Mutating an antibody against a Pinibacter DUF4783 protein

The starting design is an antibody Fv that sits across the strands of a DUF4783 domain-containing protein from Pinibacter. All structures and binding outcomes here are computed predictions, not measurements.

Target: MKLSIIGLLLTVFLVVNRDPKPEVAEMDSIVTALKYGDAGMLSRFFDSRIDIELPDKSDNFSRVQAQMILKDFFTNNVVQDFEIKHKGEKSGSQYCIGILMTKSGKYRTTLFMKQKGDKQLLQEISFQFTE

Starting design: VH: QVQLQQSGPEVVKPGASVKMSCKASGYTFTDYAMHWVRQKPGQGLDWIGYIDPEDGDTDYDEKFKGKATLTSDTSTSTAYMELSSLRSEDTAVYYCARQKFFLPFLRILGYWGQGTLVTVSS VL: DIVMTQSPDSLAVSLGERVTMNCKSSQSLFDEETGTDDLAWYQQKPGQSPKLLIYWGSLRNSGVPDRFSGSGSGTDFTLTISSVQAEDVAVYYCQQGLYGVTFGGGTKLEIK

Structure prediction before any mutation:
């Protein structure tokens, strides 16, 4: 009798569990990548092309170029933390505004994701020096 | 390399309409709002309105409602402005300007076309 | 309706001088959604289109020289050029983006 009740609870638990929605996981993963300065993790969310703005350059890059640009940026600006200031959504697309804290200074960071099919893809990311 | 190439100058008579174009390149046209700005000779900048190419949504400054009509063609990445019932005081340079950021409420004009001169003369 | 007031209307300075110009808004430009002031500065050189210099009151747009800086908050904003160069001859416009879009009347900078 007691073993049947325990077995039933475990069976129900396994059947009911589901993974969280992709949209939330995607933004959380990007924020985590920013906290660690991980251009490789960020690149998993790139569209085929992405707009990148740094203090000294601003251009539209291919996926591979964007990863190299951001890797170089994080190599030269060792990330200590990322603080979210605002985030929201328009028409299923997500955005985040925050502060990237690095050993070489603080950068106001904006990032924009666009819903494409069932995925959120990073369209634009901007880092601008702030005091 | 965001580029906004505007159509050439126009000379028109009072009462006429003119339709000018702003061809965009170097970015995904539907991701950013396109703004239009008037500058009369020797004067400052007047915001006319914007269009969101994704859904065709528009907003106009009150003084341009009924005067300006903003449209876009996503297949050609081109924004258009039509000015109707032109008068001599409508003589100006008209700029298109792309919004800097995707965010709909950040109305910062990051990239500007070269301007289209419209001259209204009898 | 929001009013954007720039002062002075014009000024003339020598090369290398520090220049300040002011922009006042009839309403606060602080945007609670972003935690920023929705104020931008543009440079328009003779015969050219406007060019974005500063946004959110103090952030320098990419490629803008370090001698340009913006300061202020709420209703009162300042553009500073720390050492004026010959190529800085232009009209400078402030612009609010919180309540539609409104430009200030401009400040014309000349070299004496």
């Amino acid at each position: 009798m007691k073993l049947s009740i325990i077995g039933l609870l475990l069976t129900v638990f396994l059947v009911v569990n589901r993974d969280p929605k992709p949209e939330v996981a995607e933004m959380d993963s990007i924020v985590t990548a920013l906290k660690y300065g991980d251009a490789g993790m960020l690149s998993r969310f790139f569209d085929s092309r992405i707009d990148i703005e740094l203090p000294d350059k601003s251009d539209n890059f291919s996926r591979v170029q964007a990863q190299m640009i951001l890797k170089d940026f994080f190599t030269n600006n060792v990330v200590q933390d990322f603080e979210i200031k605002h985030k929201g959504e328009k028409s299923g697309s997500q955005y985040c505004i925050g502060i990237l804290m690095t050993k070489s200074g603080k950068y106001r960071t904006t990032l924009f994701m666009k819903q494409k099919g069932d995925k959120q893809l990073l369209q634009e990311i901007s880092f601008q020096f702030t005091e | 390399q965001v580029q906004l190439q505007q159509s050439g100058p126009e000379v028109v008579k009072p009462g006429a309409s003119v339709k000018m174009s702003c061809k965009a390149s170097g970015y995904t046209f539907t991701d950013y709002a396109m703004h239009w700005v008037r500058q009369k000779p020797g004067q400052g900048l007047d915001w006319i309105g914007y269009i969101d190419p994704e859904d065709g949504d528009t907003d106009y400054d009150e003084k341009f409602k009924g005067k300006a009509t903003l449209t876009s063609d996503t297949s050609t990445s081109t924004a258009y402005m039509e000015l109707s019932s032109l008068r001599s005081e409508d003589t100006a340079v008209y700029y298109c300007a792309r919004q800097k950021f995707f965010l709909p409420f950040l109305r910062i004009l990051g990239y500007w076309g070269q301007g289209t001169l419209v001259t209204v003369s009898s | 309706d929001i009013v954007m007031t720039q002062s002075p209307d014009s000024l003339a300075v020598s090369l290398g001088e520090r220049v300040t110009m002011n922009c006042k808004s009839s309403q606060s430009l602080f945007d609670e959604e972003t935690g920023t002031d929705d104020l931008a500065w543009y440079q328009q050189k003779p015969g050219q289109s406007p060019k974005l210099l500063i946004y959110w009151g103090s952030l320098r747009n990419s490629g803008v020289p370090d001698r340009f800086s913006g300061s202020g908050s709420g209703t009162d904003f300042t553009l500073t050029i720390s050492s004026v160069q010959a190529e800085d001859v232009a009209v400078y416009y402030c612009q609010q983006g919180l309540y539609g879009v409104t430009f200030g009347g401009g400040t014309k900078l000349e070299i004496k």

Numbering is sequential along each chain. Binder residues are marked VH or VL, and all others belong to the target.

In CDR-H3, VH Phe101, VH Phe102 and VH Leu103 gather around target Phe112, while VH Lys100 pairs with Glu53. VH Asp31 and VH Glu54 form salt bridges with Lys114, and VL Trp56 lies against Ile97, Arg108 and Thr110. Each round mutates the baseline, the best design so far.

Q: If the binder carries VL S62H, does its predicted binding get stronger?

A: Yes, it is predicted to strengthen. In CDR-L2, the serine touches Glu53 and hydrogen-bonds to the backbone of Leu54 and Lys57. Histidine trades those bonds for hydrogen bonds with Glu53 and contact with Ser58. A polar ring may suit this acidic neighbour, though contacts also shift elsewhere. The mutation is kept.

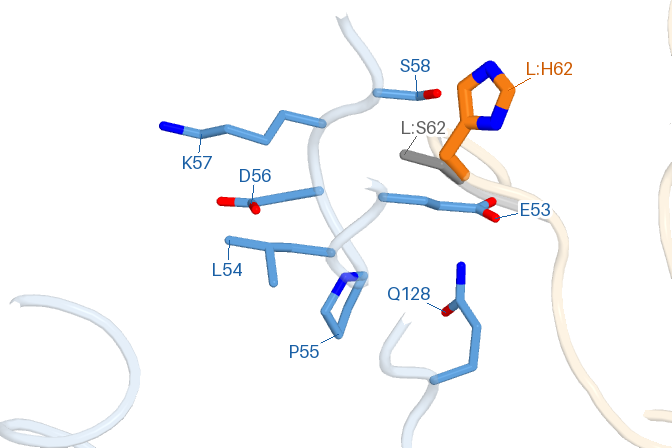
VL S62H, with the old side chain gray, the new one orange, and target residues, including Glu53 and Ser58, blue. In every panel, a dashed line is a polar contact in that particular model; the description keeps to bonds found in a majority of the models.

Q: What is the binding outcome of VH F101G with VL G35L?

A: A large predicted reduction. In the baseline, VH Phe101 only grazes Glu124 and Ser126, and the backbone of VL Gly35 hydrogen-bonds to His86. The variant cannot be placed reliably, so its contacts are unknown. Adding one glycine and removing another could disturb either loop. Neither mutation is kept.

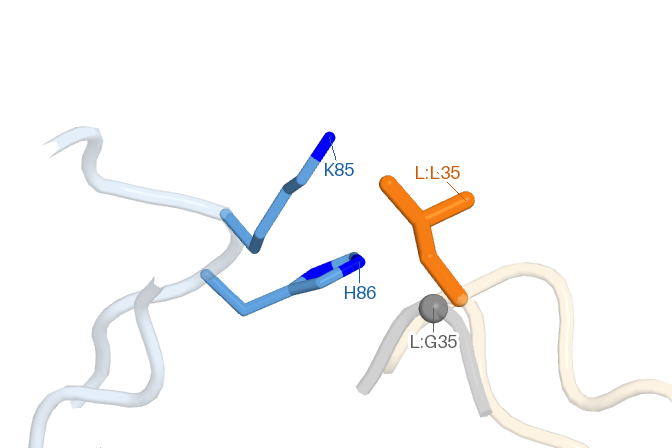
VL G35L, overlaid on the earlier pose, near target Lys85 and His86.

Q: What is the expected binding outcome of VL Y55F?

A: Binding is expected to improve. This framework tyrosine only brushes Glu53 and Gln128, whereas phenylalanine rests against Gln128. Dropping the hydroxyl may let the ring settle closer. Elsewhere, VH Phe101 regains contact with Phe112. The mutation joins the baseline.

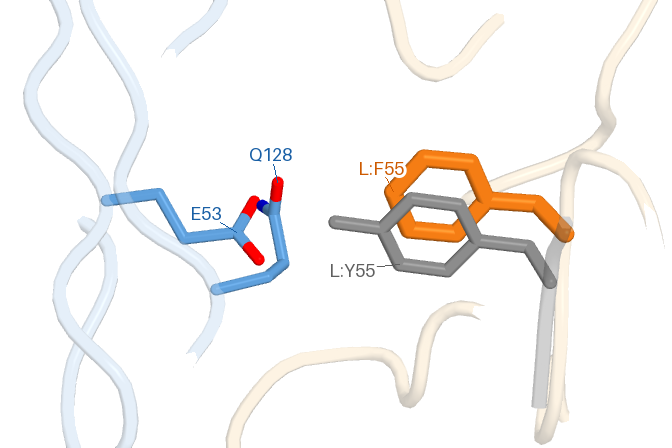
VL Y55F beside target Glu53 and Gln128.

Q: Rank VH F102E against the baseline: which is predicted to bind more strongly?

A: The baseline, by a wide predicted margin. The phenylalanine lies against Ser93, Phe112 and Lys114, and its backbone hydrogen-bonds to Glu124. With glutamate, no dependable binding arrangement emerges. Replacing a nonpolar ring with a negative charge near Phe112 and Glu124 is plausibly costly.

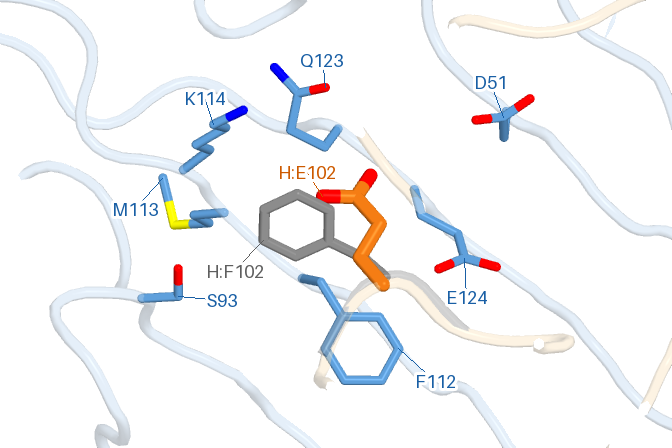
VH F102E, overlaid on the earlier pose, among target Ser93, Phe112, Lys114 and Glu124.

Q: What is the net effect on binding of adding VH G26R and VH L103M?

A: A predicted net gain. The glycine skims Asp59 and Asn60, and the arginine finds no lasting partner. The leucine touches Tyr95 and Phe112, while methionine reaches Tyr95, Ile97 and Thr110. VH Asp52 and VH Glu54 also gain salt bridges with Lys90. The flexible methionine may fit this largely nonpolar patch better, but neither mutation is tested alone. Both carry forward.

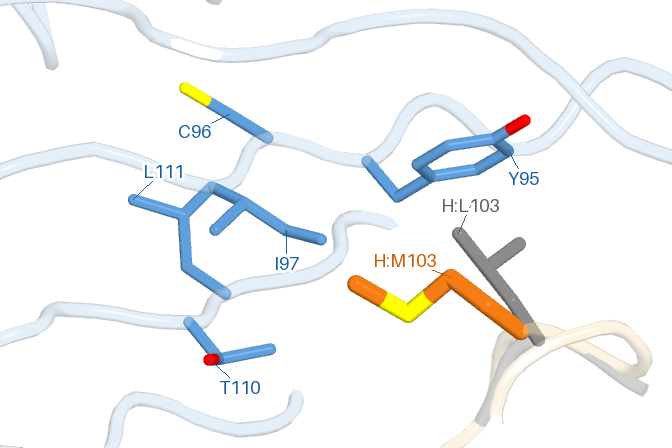
VH L103M, with the old binder overlaid on the new pose, near target Tyr95, Ile97 and Thr110.

Q: If the binder carries VH Y32E, does its predicted binding get stronger?

A: No, it is predicted to weaken sharply. This CDR-H1 tyrosine hydrogen-bonds to Glu124, whereas glutamate holds no steady contact. Losing the ring and bringing an acid near Asp51 and Glu124 may both hurt. The baseline stays.

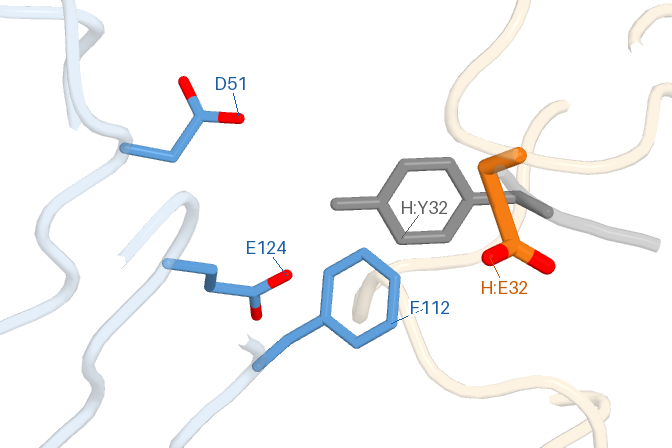
VH Y32E with target Asp51, Phe112 and Glu124.

Q: What is the binding outcome of VL T34I with VL L59K?

A: A steep reduction in modelled binding. The threonine touches His86, and isoleucine meets Ile97 instead. The leucine nestles against Arg108, Gln128 and Thr130. Lysine keeps Thr130 and hydrogen-bonds to the Phe129 backbone, but puts its positive charge close to Arg108. Repulsion is a plausible cause, although the two mutations are not separated. Both are dropped.

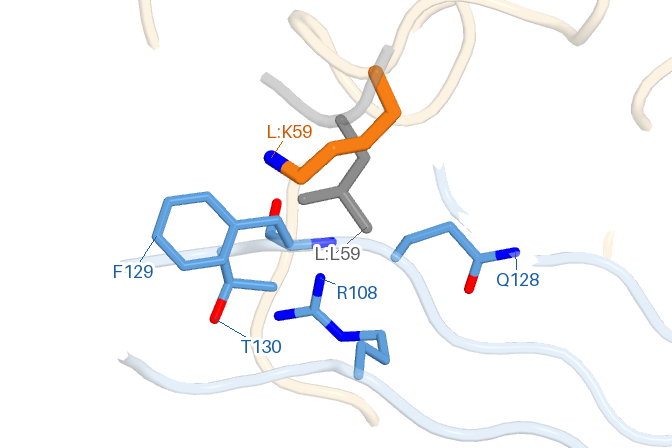
VL L59K with target Arg108, Gln128, Phe129 and Thr130.

Q: What is the expected binding outcome of VH D52F?

A: Binding is expected to stay about the same. The aspartate's salt bridge with Lys90 goes, and phenylalanine finds no stable partner. VH Tyr32 also loses its bond to Glu124. New contacts, such as VH Phe101 with Phe112 and VH Phe102 with Lys114, may compensate. The baseline keeps aspartate.

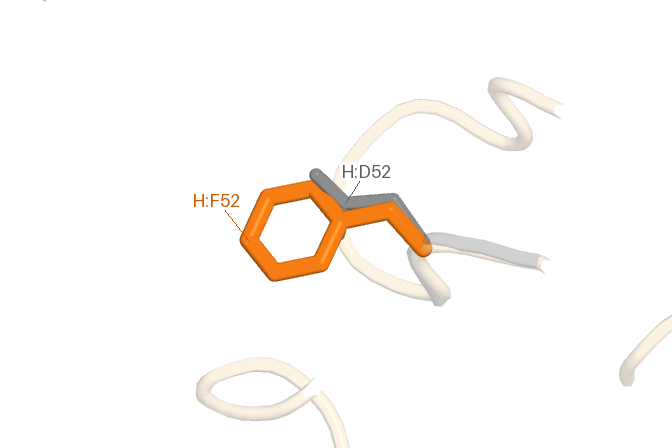
VH D52F, with the old binder overlaid on the new pose and no target residue near enough to draw.

Q: Rank VH F105L with VL T34Y against the baseline: which is predicted to bind more strongly?

A: Neither, as the predictions look equivalent. VH Phe105 leans on Tyr95, a contact the smaller leucine loses. VL Tyr34 keeps the threonine's contact with His86 and adds Ile97. The loss and gain may cancel, or both may matter little. Neither mutation is kept.

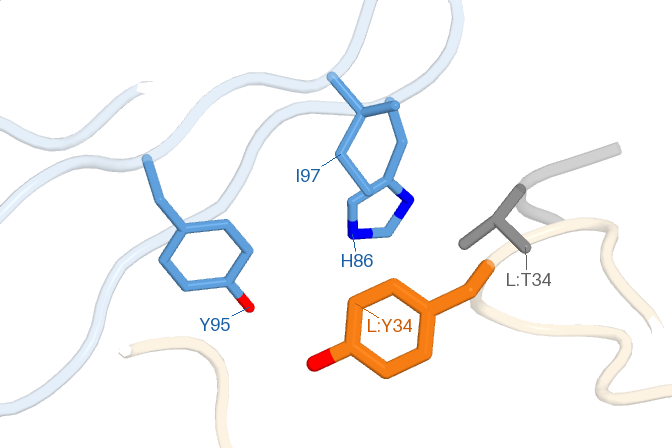
VL T34Y with target His86, Tyr95 and Ile97.

Q: What is the net effect on binding of adding VH Y32L and VH F102Y?

A: A large predicted net loss. Leucine gives up the hydrogen bond to Glu124 and scarcely reaches Asp51. VH Phe102 sits against Lys90, Ser93, Tyr95 and Phe112. Tyrosine there keeps only Phe112 of these, meeting Gln123 and Glu124 and hydrogen-bonding to Asp51. Its hydroxyl may draw the ring out of place, but either mutation could be responsible. The baseline stands.

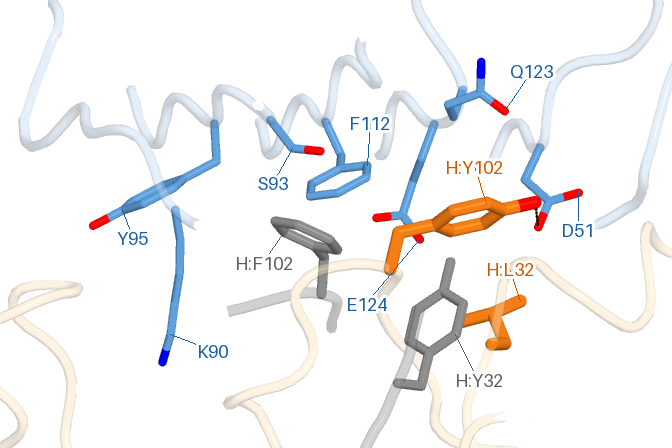
VH F102Y and VH Y32L with target residues including Asp51, Tyr95, Phe112 and Glu124.

Q: If the binder carries VH E54Y, does its predicted binding get stronger?

A: No, predicted binding stays about the same. The glutamate forms a salt bridge with Lys90 and a hydrogen bond with Ser91, while tyrosine simply rests on Ser91. As with VH D52F, a single CDR-H2 salt bridge seems dispensable. Glutamate remains.

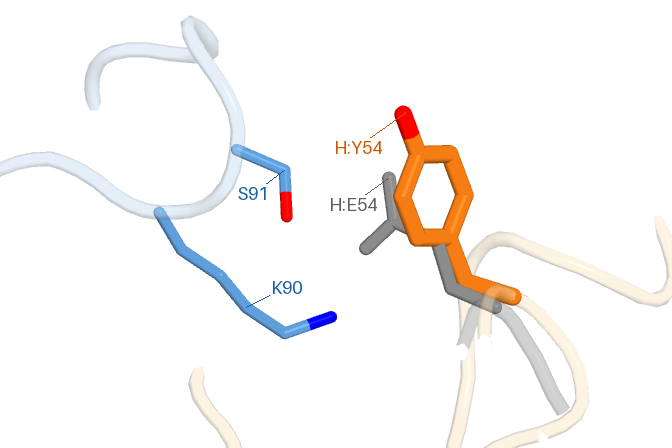
VH E54Y beside target Lys90 and Ser91.

Q: What is the binding outcome of VH F102W with VL H62W?

A: A large computed reduction. In the baseline, VH Phe102 contacts the patch around Tyr95 and Phe112, and VL His62 touches Glu53 and Ser58. The variant has no trustworthy placement. Tryptophan may be too bulky at either site, but there are no new contacts to confirm this. Both mutations are discarded.

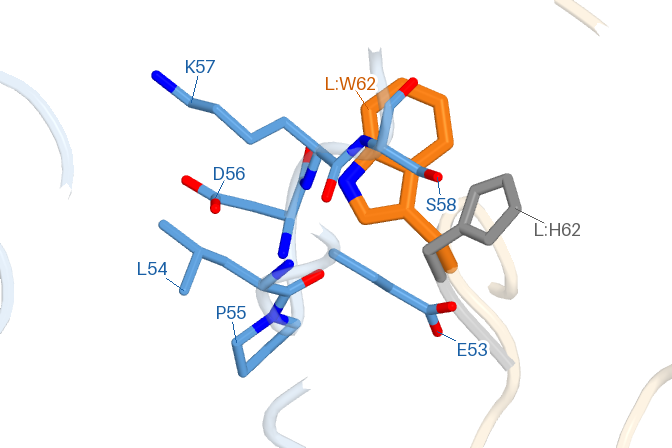
VL H62W, overlaid on the earlier pose, along target Glu53 to Ser58.

Q: What is the expected binding outcome of VH F102M with VL G35S?

A: Binding is expected to diminish. Methionine keeps Phe112 but leaves Lys90, Ser93 and Tyr95 for Gln123 and Glu124, much as tyrosine does. The serine, like the glycine before it, hardly reaches the target. This suggests that the missing ring matters, although the pair does not prove it. The baseline is unchanged.

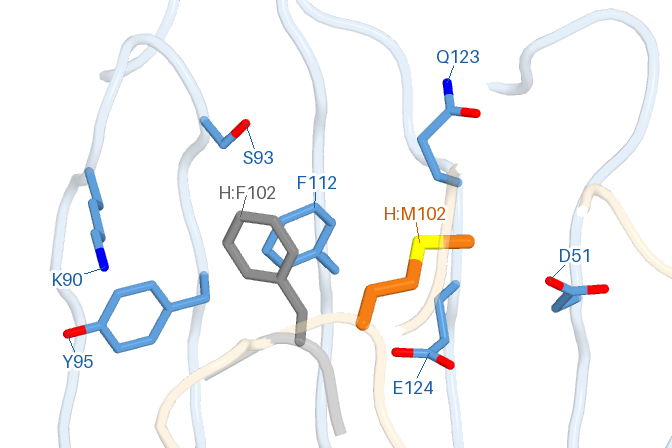
VH F102M among target Lys90, Tyr95, Phe112, Gln123 and Glu124.

Q: Rank VH D31Y with VL H62S against the baseline: which is predicted to bind more strongly?

A: The variant appears stronger in the prediction. VH Asp31 touches Phe112 and pairs with Lys114. Tyrosine spreads over Phe112, Lys114 and Gln123 and hydrogen-bonds to Gln123, while VH Glu54 picks up a salt bridge with Lys114. The restored VL Ser62 gives up Ser58, stays on Glu53 and recovers its bonds to the Leu54 and Lys57 backbone. Since histidine beats serine in the first round, the tyrosine may drive the gain, but it is not tested alone. Both mutations are kept.

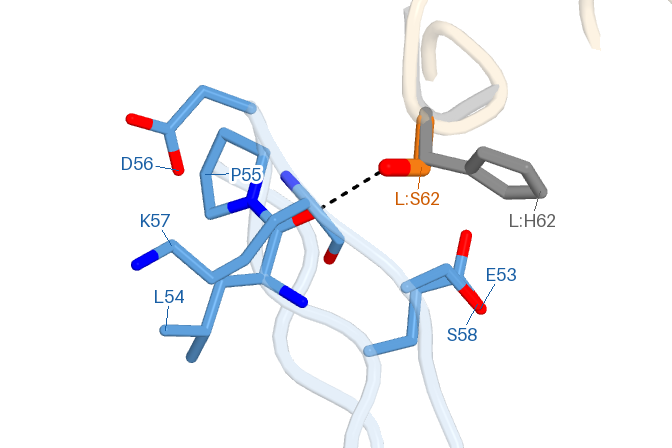
VL H62S with target Glu53, Leu54, Lys57 and Ser58.

This variant is the best overall and is predicted to bind far better than the start. It carries VH G26R, VH D31Y, VH L103M and VL Y55F.

Final design: VH: QVQLQQSGPEVVKPGASVKMSCKASRYTFTYYAMHWVRQKPGQGLDWIGYIDPEDGDTDYDEKFKGKATLTSDTSTSTAYMELSSLRSEDTAVYYCARQKFFMPFLRILGYWGQGTLVTVSS VL: DIVMTQSPDSLAVSLGERVTMNCKSSQSLFDEETGTDDLAWYQQKPGQSPKLLIFWGSLRNSGVPDRFSGSGSGTDFTLTISSVQAEDVAVYYCQQGLYGVTFGGGTKLEIK

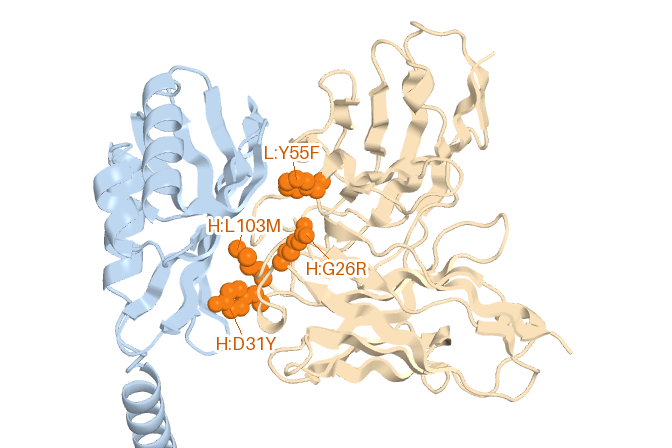
The final complex, with the target pale blue, the binder pale orange, and side chains that differ from the start as orange spheres.

The predictions favor aromatic and nonpolar side chains over the target's strands. Phenylalanine at VH 102 covers Tyr95 and Phe112, and every variant replacing it fares worse. Tyrosines at VH 31 and VH 32 combine contact with Phe112 and hydrogen bonds to Gln123 and Glu124, while methionine at VH 103 spans Tyr95, Ile97 and Thr110. VL Phe55 and VL Leu59 suit the area around Gln128. Near Glu53, which pairs with the unmutated VH Lys100, serine or histidine serves at VL 62. The acids at VH 52 and VH 54 each tolerate an aromatic replacement.

The predictions disfavor glutamate at VH 32 or VH 102 most clearly. With less certainty, because the mutations come in pairs, they also argue against a positive charge beside Arg108, tryptophan at VH 102 or VL 62, and adding glycine at VH 101 or removing it at VL 35.